Engineer: What surface does this antibody Fv cover?

Analyst: A mostly helical patch of aromatic and polar side chains on an RNA-binding protein from unclassified Candidatus Omnitrophota. Every structure and binding verdict here comes from computation, not experiment.

Engineer: The target is: MEEKPLKPIIESIFERLSNPEGQKKNKLLDYWPQVAGAQISKHTKARFTSHKQVTVWVDDSTLAFELSQRYKFGILKQLQNLFGEGEVKDVKFFVGELR

The starting Fv is: VH: EVQLVQSGAEVKKPGESLKISCKGSGYTFTDHFIGWVRQMPGKGLEWMGIINPENSAKRYSPSFQGQVTISADKSITTAYLQWSSLKASDTAMYYCARSNRRGVLDYWGQGTLVTVSS VL: DIVMTQTPLSSPVTLGQPASISCRSSQSLLFLNQYTYLSWLQQRPGQPPRLLIYDASKRFSGVPDRFSGSGAGTDFTLKISRVEAEDVGVYYCMQTLRSPDTFGGGTKVEIK

A model of the two together, with the target as the first chain:
Amino acid sequence: MEEKPLKPIIESIFERLSNPEGQKKNKLLDYWPQVAGAQISKHTKARFTSHKQVTVWVDDSTLAFELSQRYKFGILKQLQNLFGEGEVKDVKFFVGELR
Amino acid sequence: EVQLVQSGAEVKKPGESLKISCKGSGYTFTDHFIGWVRQMPGKGLEWMGIINPENSAKRYSPSFQGQVTISADKSITTAYLQWSSLKASDTAMYYCARSNRRGVLDYWGQGTLVTVSS
Amino acid sequence: DIVMTQTPLSSPVTLGQPASISCRSSQSLLFLNQYTYLSWLQQRPGQPPRLLIYDASKRFSGVPDRFSGSGAGTDFTLKISRVEAEDVGVYYCMQTLRSPDTFGGGTKVEIK
């Protein structure tokens, strides 16, 4: 978005909007244990991989299966509560090293 | 109307193979999972495993891992339970049930009685 | 494995009177303070099981309101406010929080 000053308040709003993805990234990192619970968060790393998708890397294949099959919607709801329902549309889980 | 219709009763001898079926109708088959439950004569219910028909991802109870194979063919909206070599102890009623994403078994098949005897 | 313990094993009840069935899990079934992975099933004589209650307290479609579920964490109760003849059968609690999914041992409800 091109910044063109009209008023100081409008400029401040544009500056805050100019880094919304960084704010979402930091918020996800900070709150992931509350979103997924302490036990699950120890075995996972979560990242935004597109504008409205969170991908979770899981270090255990059994946990990855349960996350994708049974816990997904509870975790998605927590992500939506944290970021807004329009800001997270999906969460996906993959087995792999934690990144 | 959601329905799960299972294949008919089977009488088998030890060592024979068997594949029983569970056909779903009245819903989008790939939107739900299918679970399998054993009930031995006069006994309670035992969870055997579950399958996601969309991608064939599955999970077995440790008690049944390696003892049975769960599969699905989404093109004909059918799930299967199969044994490569039956034992007399496999004599039981076998139910399929539709599972939501929380593991809730909301609609059940009528059951398939499997009898294994010499 | 999560162990599910039901009591009583048998519940003879006078027609029209209440029945109460207890289920205890070896671990909390509440996930993220959002959902309790506890269901109640009914199996009438000669029939497949059917779902009565999910999320510990929510009635499934078509289940009469004389059936109610309550409890939280590890202790759960199924109540039938006025037992009818059609309520005879075996009742099971079931947890689906953690694999393998497990059932309680069952409680037989019968008319005395």

Where do they meet?

Analyst: Numbering is sequential along each chain, and residues without a VH or VL label are the target's. VH covers Phe65, Gln69 and Phe73. VL surrounds Arg70 and Tyr71, with a salt bridge from VL Asp101 to Arg70. This design is our first reference.

Engineer: What comes of tryptophan in place of VH Arg101, threonine in place of VL Gln34 and phenylalanine in place of VL Arg98?

Analyst: Predicted affinity decreases, so the reference stays. VH Arg101 lay against Phe73, and VL Gln34 hydrogen-bonded to Gln78 and the Gly74 backbone. The variant cannot be placed reliably, so its contacts are unknown.

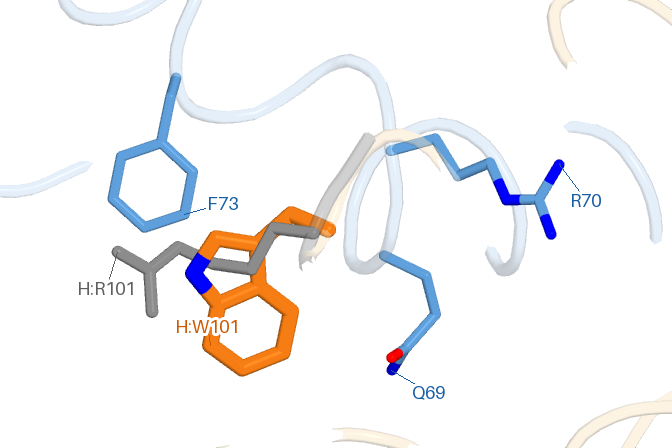
Tryptophan (orange) in place of VH Arg101 (gray), overlaid on the earlier pose near target Gln69, Arg70 and Phe73 (blue). Dashes in these pictures mark polar contacts in a single prediction; the text follows the consensus of the predictions, so the two can differ.

Engineer: And aspartate in place of VH Ala57, glutamine in place of VH Ser99 and asparagine in place of VL Leu32?

Analyst: This is a better predicted binder and becomes the reference. VH Gln99 adds a hydrogen bond to Gln69, VL Asn32 adds one to the Ala36 backbone, and VH Asp57 keeps the Phe65 contact. The new amides may outweigh lost bonds to Gly74 and Glu66.

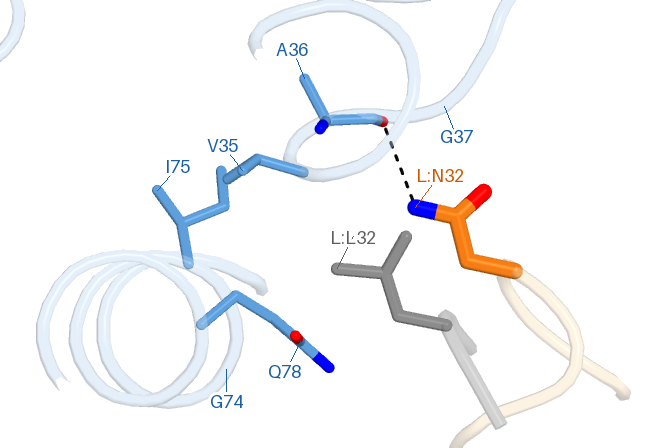
Asparagine in place of VL Leu32, near Val35, Ala36 and Gln78.

Engineer: What about valine in place of VL Gln34, leucine in place of VL Tyr35 and glutamate in place of VL Arg98?

Analyst: Predicted affinity is about level, and the reference stands. VL Val34 still meets Gln78 and VL Leu35 reaches Phe73, but VL Leu97 loses its packing against Tyr71, perhaps cancelling the gain.

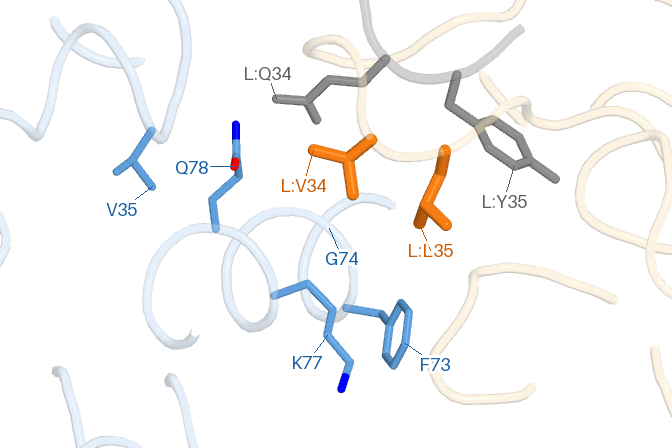
Valine and leucine in place of VL Gln34 and VL Tyr35, near Phe73 and Gln78.

Engineer: Lysine in place of VH Arg101, with alanine in place of VH Gly103?

Analyst: The modelled interaction gets stronger, and both carry forward. The added methyl rests against Arg70, which may help. Yet the lysine only grazes Phe73, and the hydrogen bonds to Gln69 and Ala36 disappear, so contacts explain this incompletely.

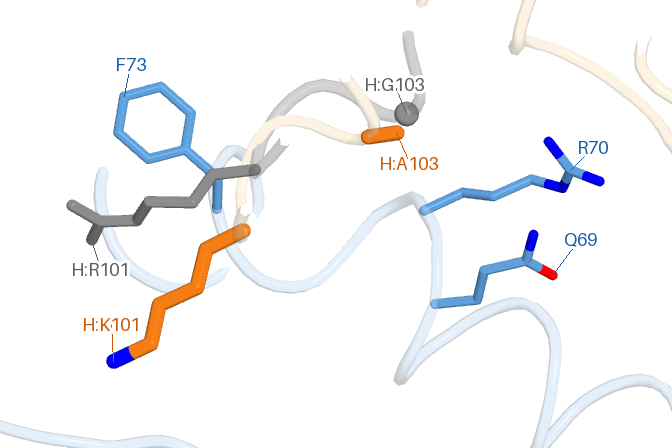
Lysine and alanine in place of VH Arg101 and VH Gly103, near Arg70 and Phe73.

Engineer: How about threonine in place of VH Gln99, isoleucine in place of VL Leu97 and alanine in place of VL Asp101?

Analyst: It is predicted to bind far worse, with no dependable pose. Alanine cannot keep the salt bridge to Arg70, a plausible cause that this round does not isolate.

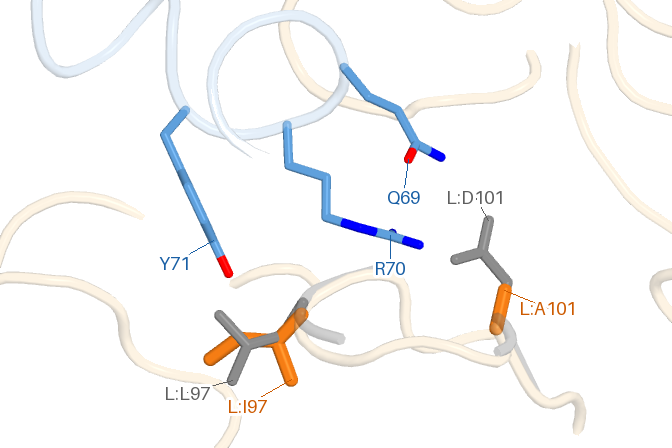
Isoleucine and alanine in place of VL Leu97 and VL Asp101, overlaid on the earlier pose near Arg70 and Tyr71.

Engineer: Serine in place of VH Gln99, glycine in place of VH Ala103 and glutamine in place of VL Arg98?

Analyst: Predicted affinity decreases sharply, and the placement is uncertain. Glycine removes the methyl against Arg70, and serine has less reach toward Gln69. Either could matter.

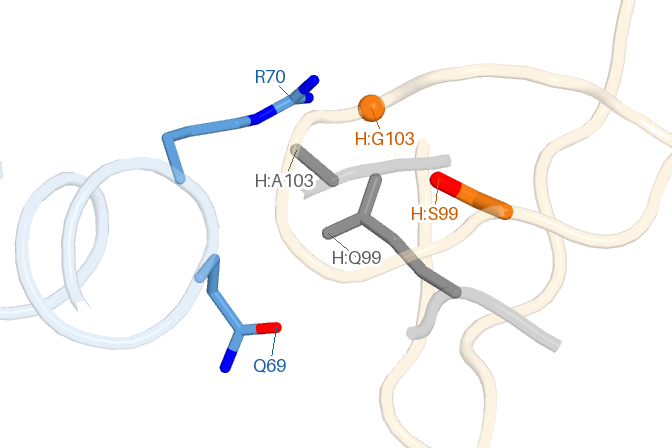
Glycine and serine in place of VH Ala103 and VH Gln99, near Gln69 and Arg70.

Engineer: What of histidine in place of VL Leu97, and glutamine in place of both VL Arg98 and VL Ser99?

Analyst: That is a much poorer predicted binder, with unresolved contacts. VL Leu97 bonded to Tyr71 through its backbone while the other two only brushed the target, so the mutations may disturb the loop's shape.

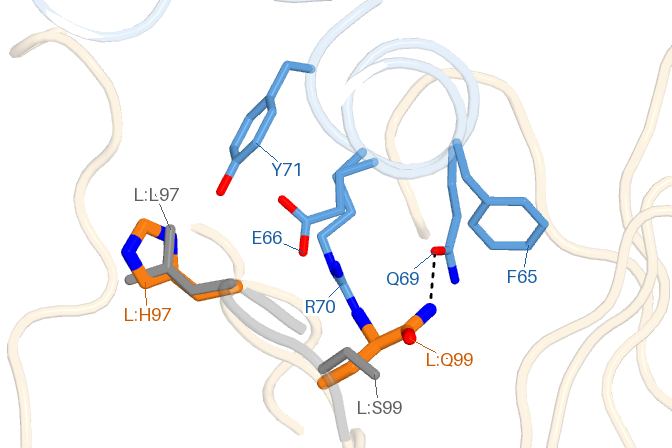
Glutamine and histidine in place of VL Ser99 and VL Leu97, near Glu66, Arg70 and Tyr71.

Engineer: And lysine in place of VH Arg59, arginine in place of VL Tyr37 and tyrosine in place of VL Leu97?

Analyst: The modelled interaction gets weaker. VH Lys59 loses the bond to the Ser61 backbone. VL Arg37 still bonds to the Arg70 backbone but no longer lies against that residue, possibly because like charges repel. Gains at Gln69 and Phe73 apparently fail to compensate.

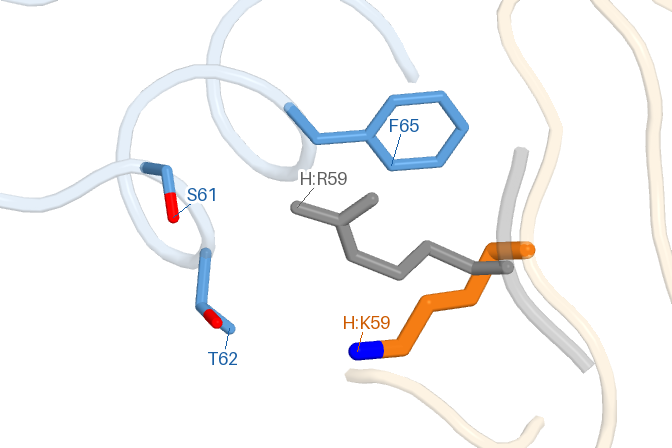
Lysine in place of VH Arg59, near Ser61, Thr62 and Phe65.

Engineer: On this reference, what about valine in place of VL Gln34, leucine in place of VL Tyr35 and glutamate in place of VL Arg98?

Analyst: Predicted affinity increases, giving a new reference. The valine gives up a hydrogen bond to Gln78 but stays against it, and the leucine adds a hydrophobic contact with Phe73. These mutations were neutral earlier, so their value seems to depend on VH Lys101, VH Ala103 or both.

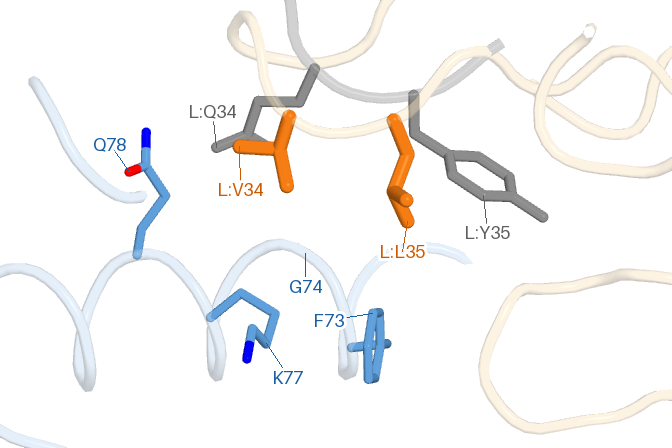
Valine and leucine in place of VL Gln34 and VL Tyr35, near Phe73, Lys77 and Gln78.

Engineer: Leucine in place of VH Phe33, tryptophan in place of VL Leu97 and aspartate in place of VL Ser99?

Analyst: The variant is predicted to bind much worse and has no trustworthy pose. VH Phe33 spanned Phe65, Ser68 and Gln69, which leucine may be too small to cover, though the VL mutations could also contribute.

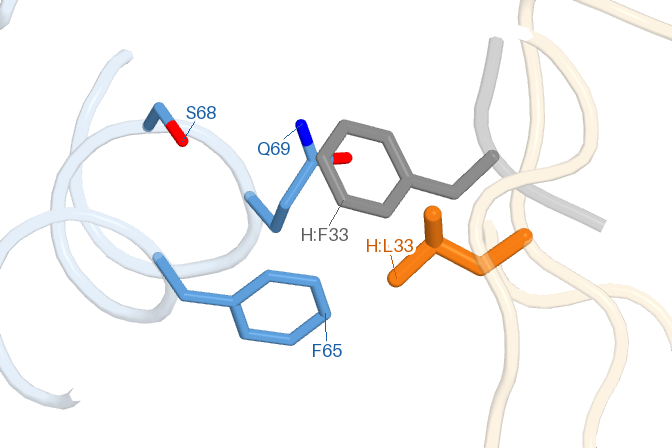
Leucine in place of VH Phe33, near Phe65, Ser68 and Gln69.

Engineer: Glutamine in place of VL Leu97, with valine in place of VL Glu98?

Analyst: Predicted binding hardly changes, and neither is kept. The bond to Tyr71 survives, presumably because it uses the binder's backbone. Packing is gained at Lys77 and Tyr71 and lost at Ile40.

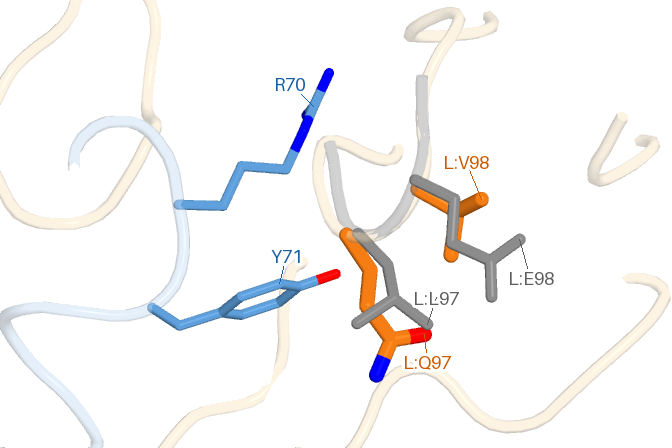
Glutamine and valine in place of VL Leu97 and VL Glu98, near Arg70 and Tyr71.

Engineer: What follows from valine in place of VL Ser99 and tyrosine in place of VL Asp101?

Analyst: The modelled interaction gets far weaker, leaving the geometry uncertain. Bulky, neutral tyrosine cannot form a salt bridge with Arg70, again suggesting that the aspartate matters.

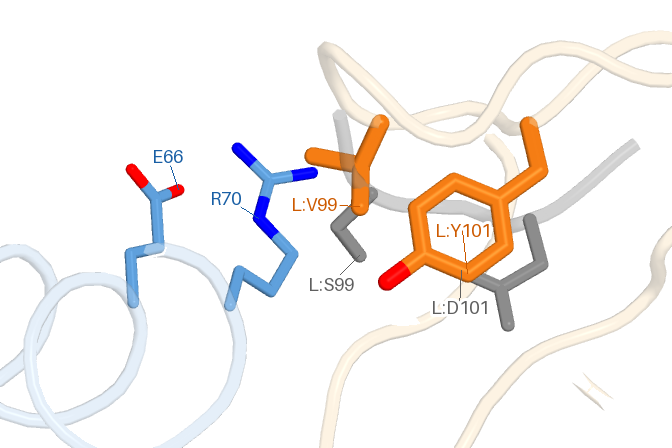
Valine and tyrosine in place of VL Ser99 and VL Asp101, near Glu66 and Arg70.

Engineer: Aspartate in place of VH Asn55, with glutamate in place of VH Arg102?

Analyst: This is predicted to bind better and becomes the reference. Contacts do not explain it: the aspartate makes no steady contact, the glutamate meets Phe73 as arginine did, and VL Phe31 loses Ile40. Extra negative charge may suit a patch bearing Arg70 and Lys77.

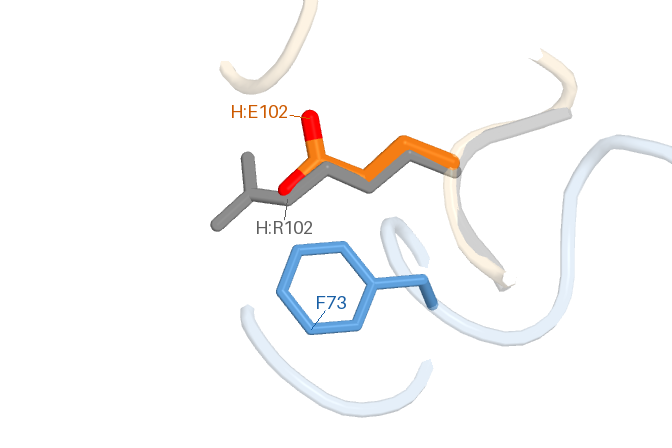
Glutamate in place of VH Arg102, near Phe73.

Engineer: And threonine in place of both VH Ala103 and VL Tyr37?

Analyst: Predicted affinity decreases greatly. VH Thr103 still touches Arg70, but VL Thr37 loses both the packing and the hydrogen bond there, probably for lack of reach. VL Phe31 also loses Ile75.

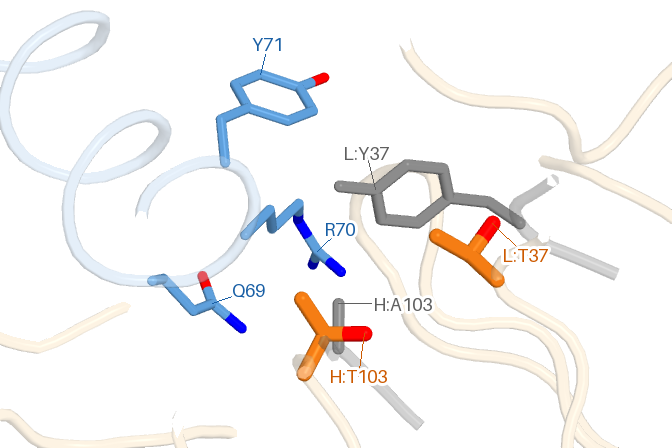
Threonine in place of VH Ala103 and VL Tyr37, near Gln69, Arg70 and Tyr71.

Engineer: How about tyrosine in place of VH Ile50, threonine in place of VH Gln99 and valine in place of VL Tyr37?

Analyst: It is a far poorer predicted binder, without a reliable placement. The shorter side chains probably forfeit hydrogen bonds to Gln69 and Arg70, while tyrosine may crowd the spot where isoleucine met Phe65 and Gln69.

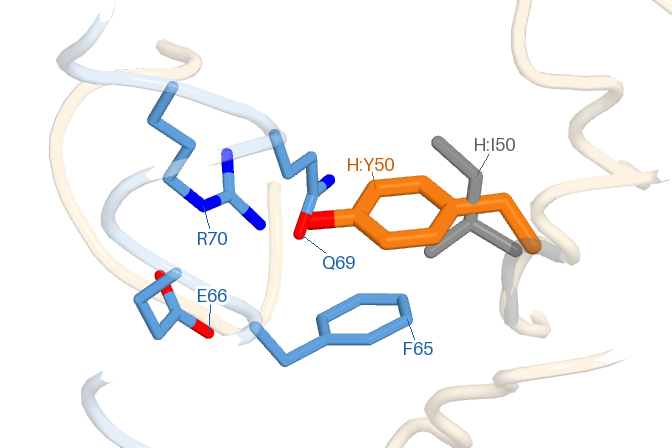
Tyrosine in place of VH Ile50, overlaid on the earlier pose near Phe65 and Gln69.

Engineer: Which design leads overall?

Analyst: The one combining rounds two, four, nine and thirteen, predicted to bind far better than the start: VH: EVQLVQSGAEVKKPGESLKISCKGSGYTFTDHFIGWVRQMPGKGLEWMGIINPEDSDKRYSPSFQGQVTISADKSITTAYLQWSSLKASDTAMYYCARQNKEAVLDYWGQGTLVTVSS VL: DIVMTQTPLSSPVTLGQPASISCRSSQSLLFNNVLTYLSWLQQRPGQPPRLLIYDASKRFSGVPDRFSGSGAGTDFTLKISRVEAEDVGVYYCMQTLESPDTFGGGTKVEIK

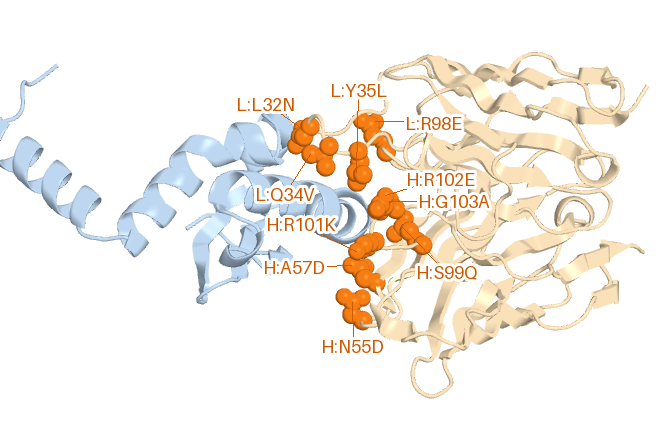
The final complex, with the target pale blue, the binder pale orange and changed side chains as orange spheres.

Engineer: What does this target want from a binder?

Analyst: Mutations always came in groups, so individual roles are inferred. The predictions favor enclosing Arg70 with acidic VL Asp101, aromatic VL Tyr37, small VH Ala103 and the VL Thr96 backbone. Around Phe65 and Gln69, they favor hydrophobic VH Phe33 and VH Ile50 plus the amide of VH Gln99, with VH Arg59 reaching Ser61. VL Phe31 and VL Leu35 give Tyr71 and Phe73 nonpolar partners, while VL Asn32 bonds to the Val35 and Ala36 backbones. Added acidity in VH appears welcome. The predictions argue against replacing VL Asp101 or VL Tyr37, shortening VH Gln99, or extensively changing the loop around VL Leu97.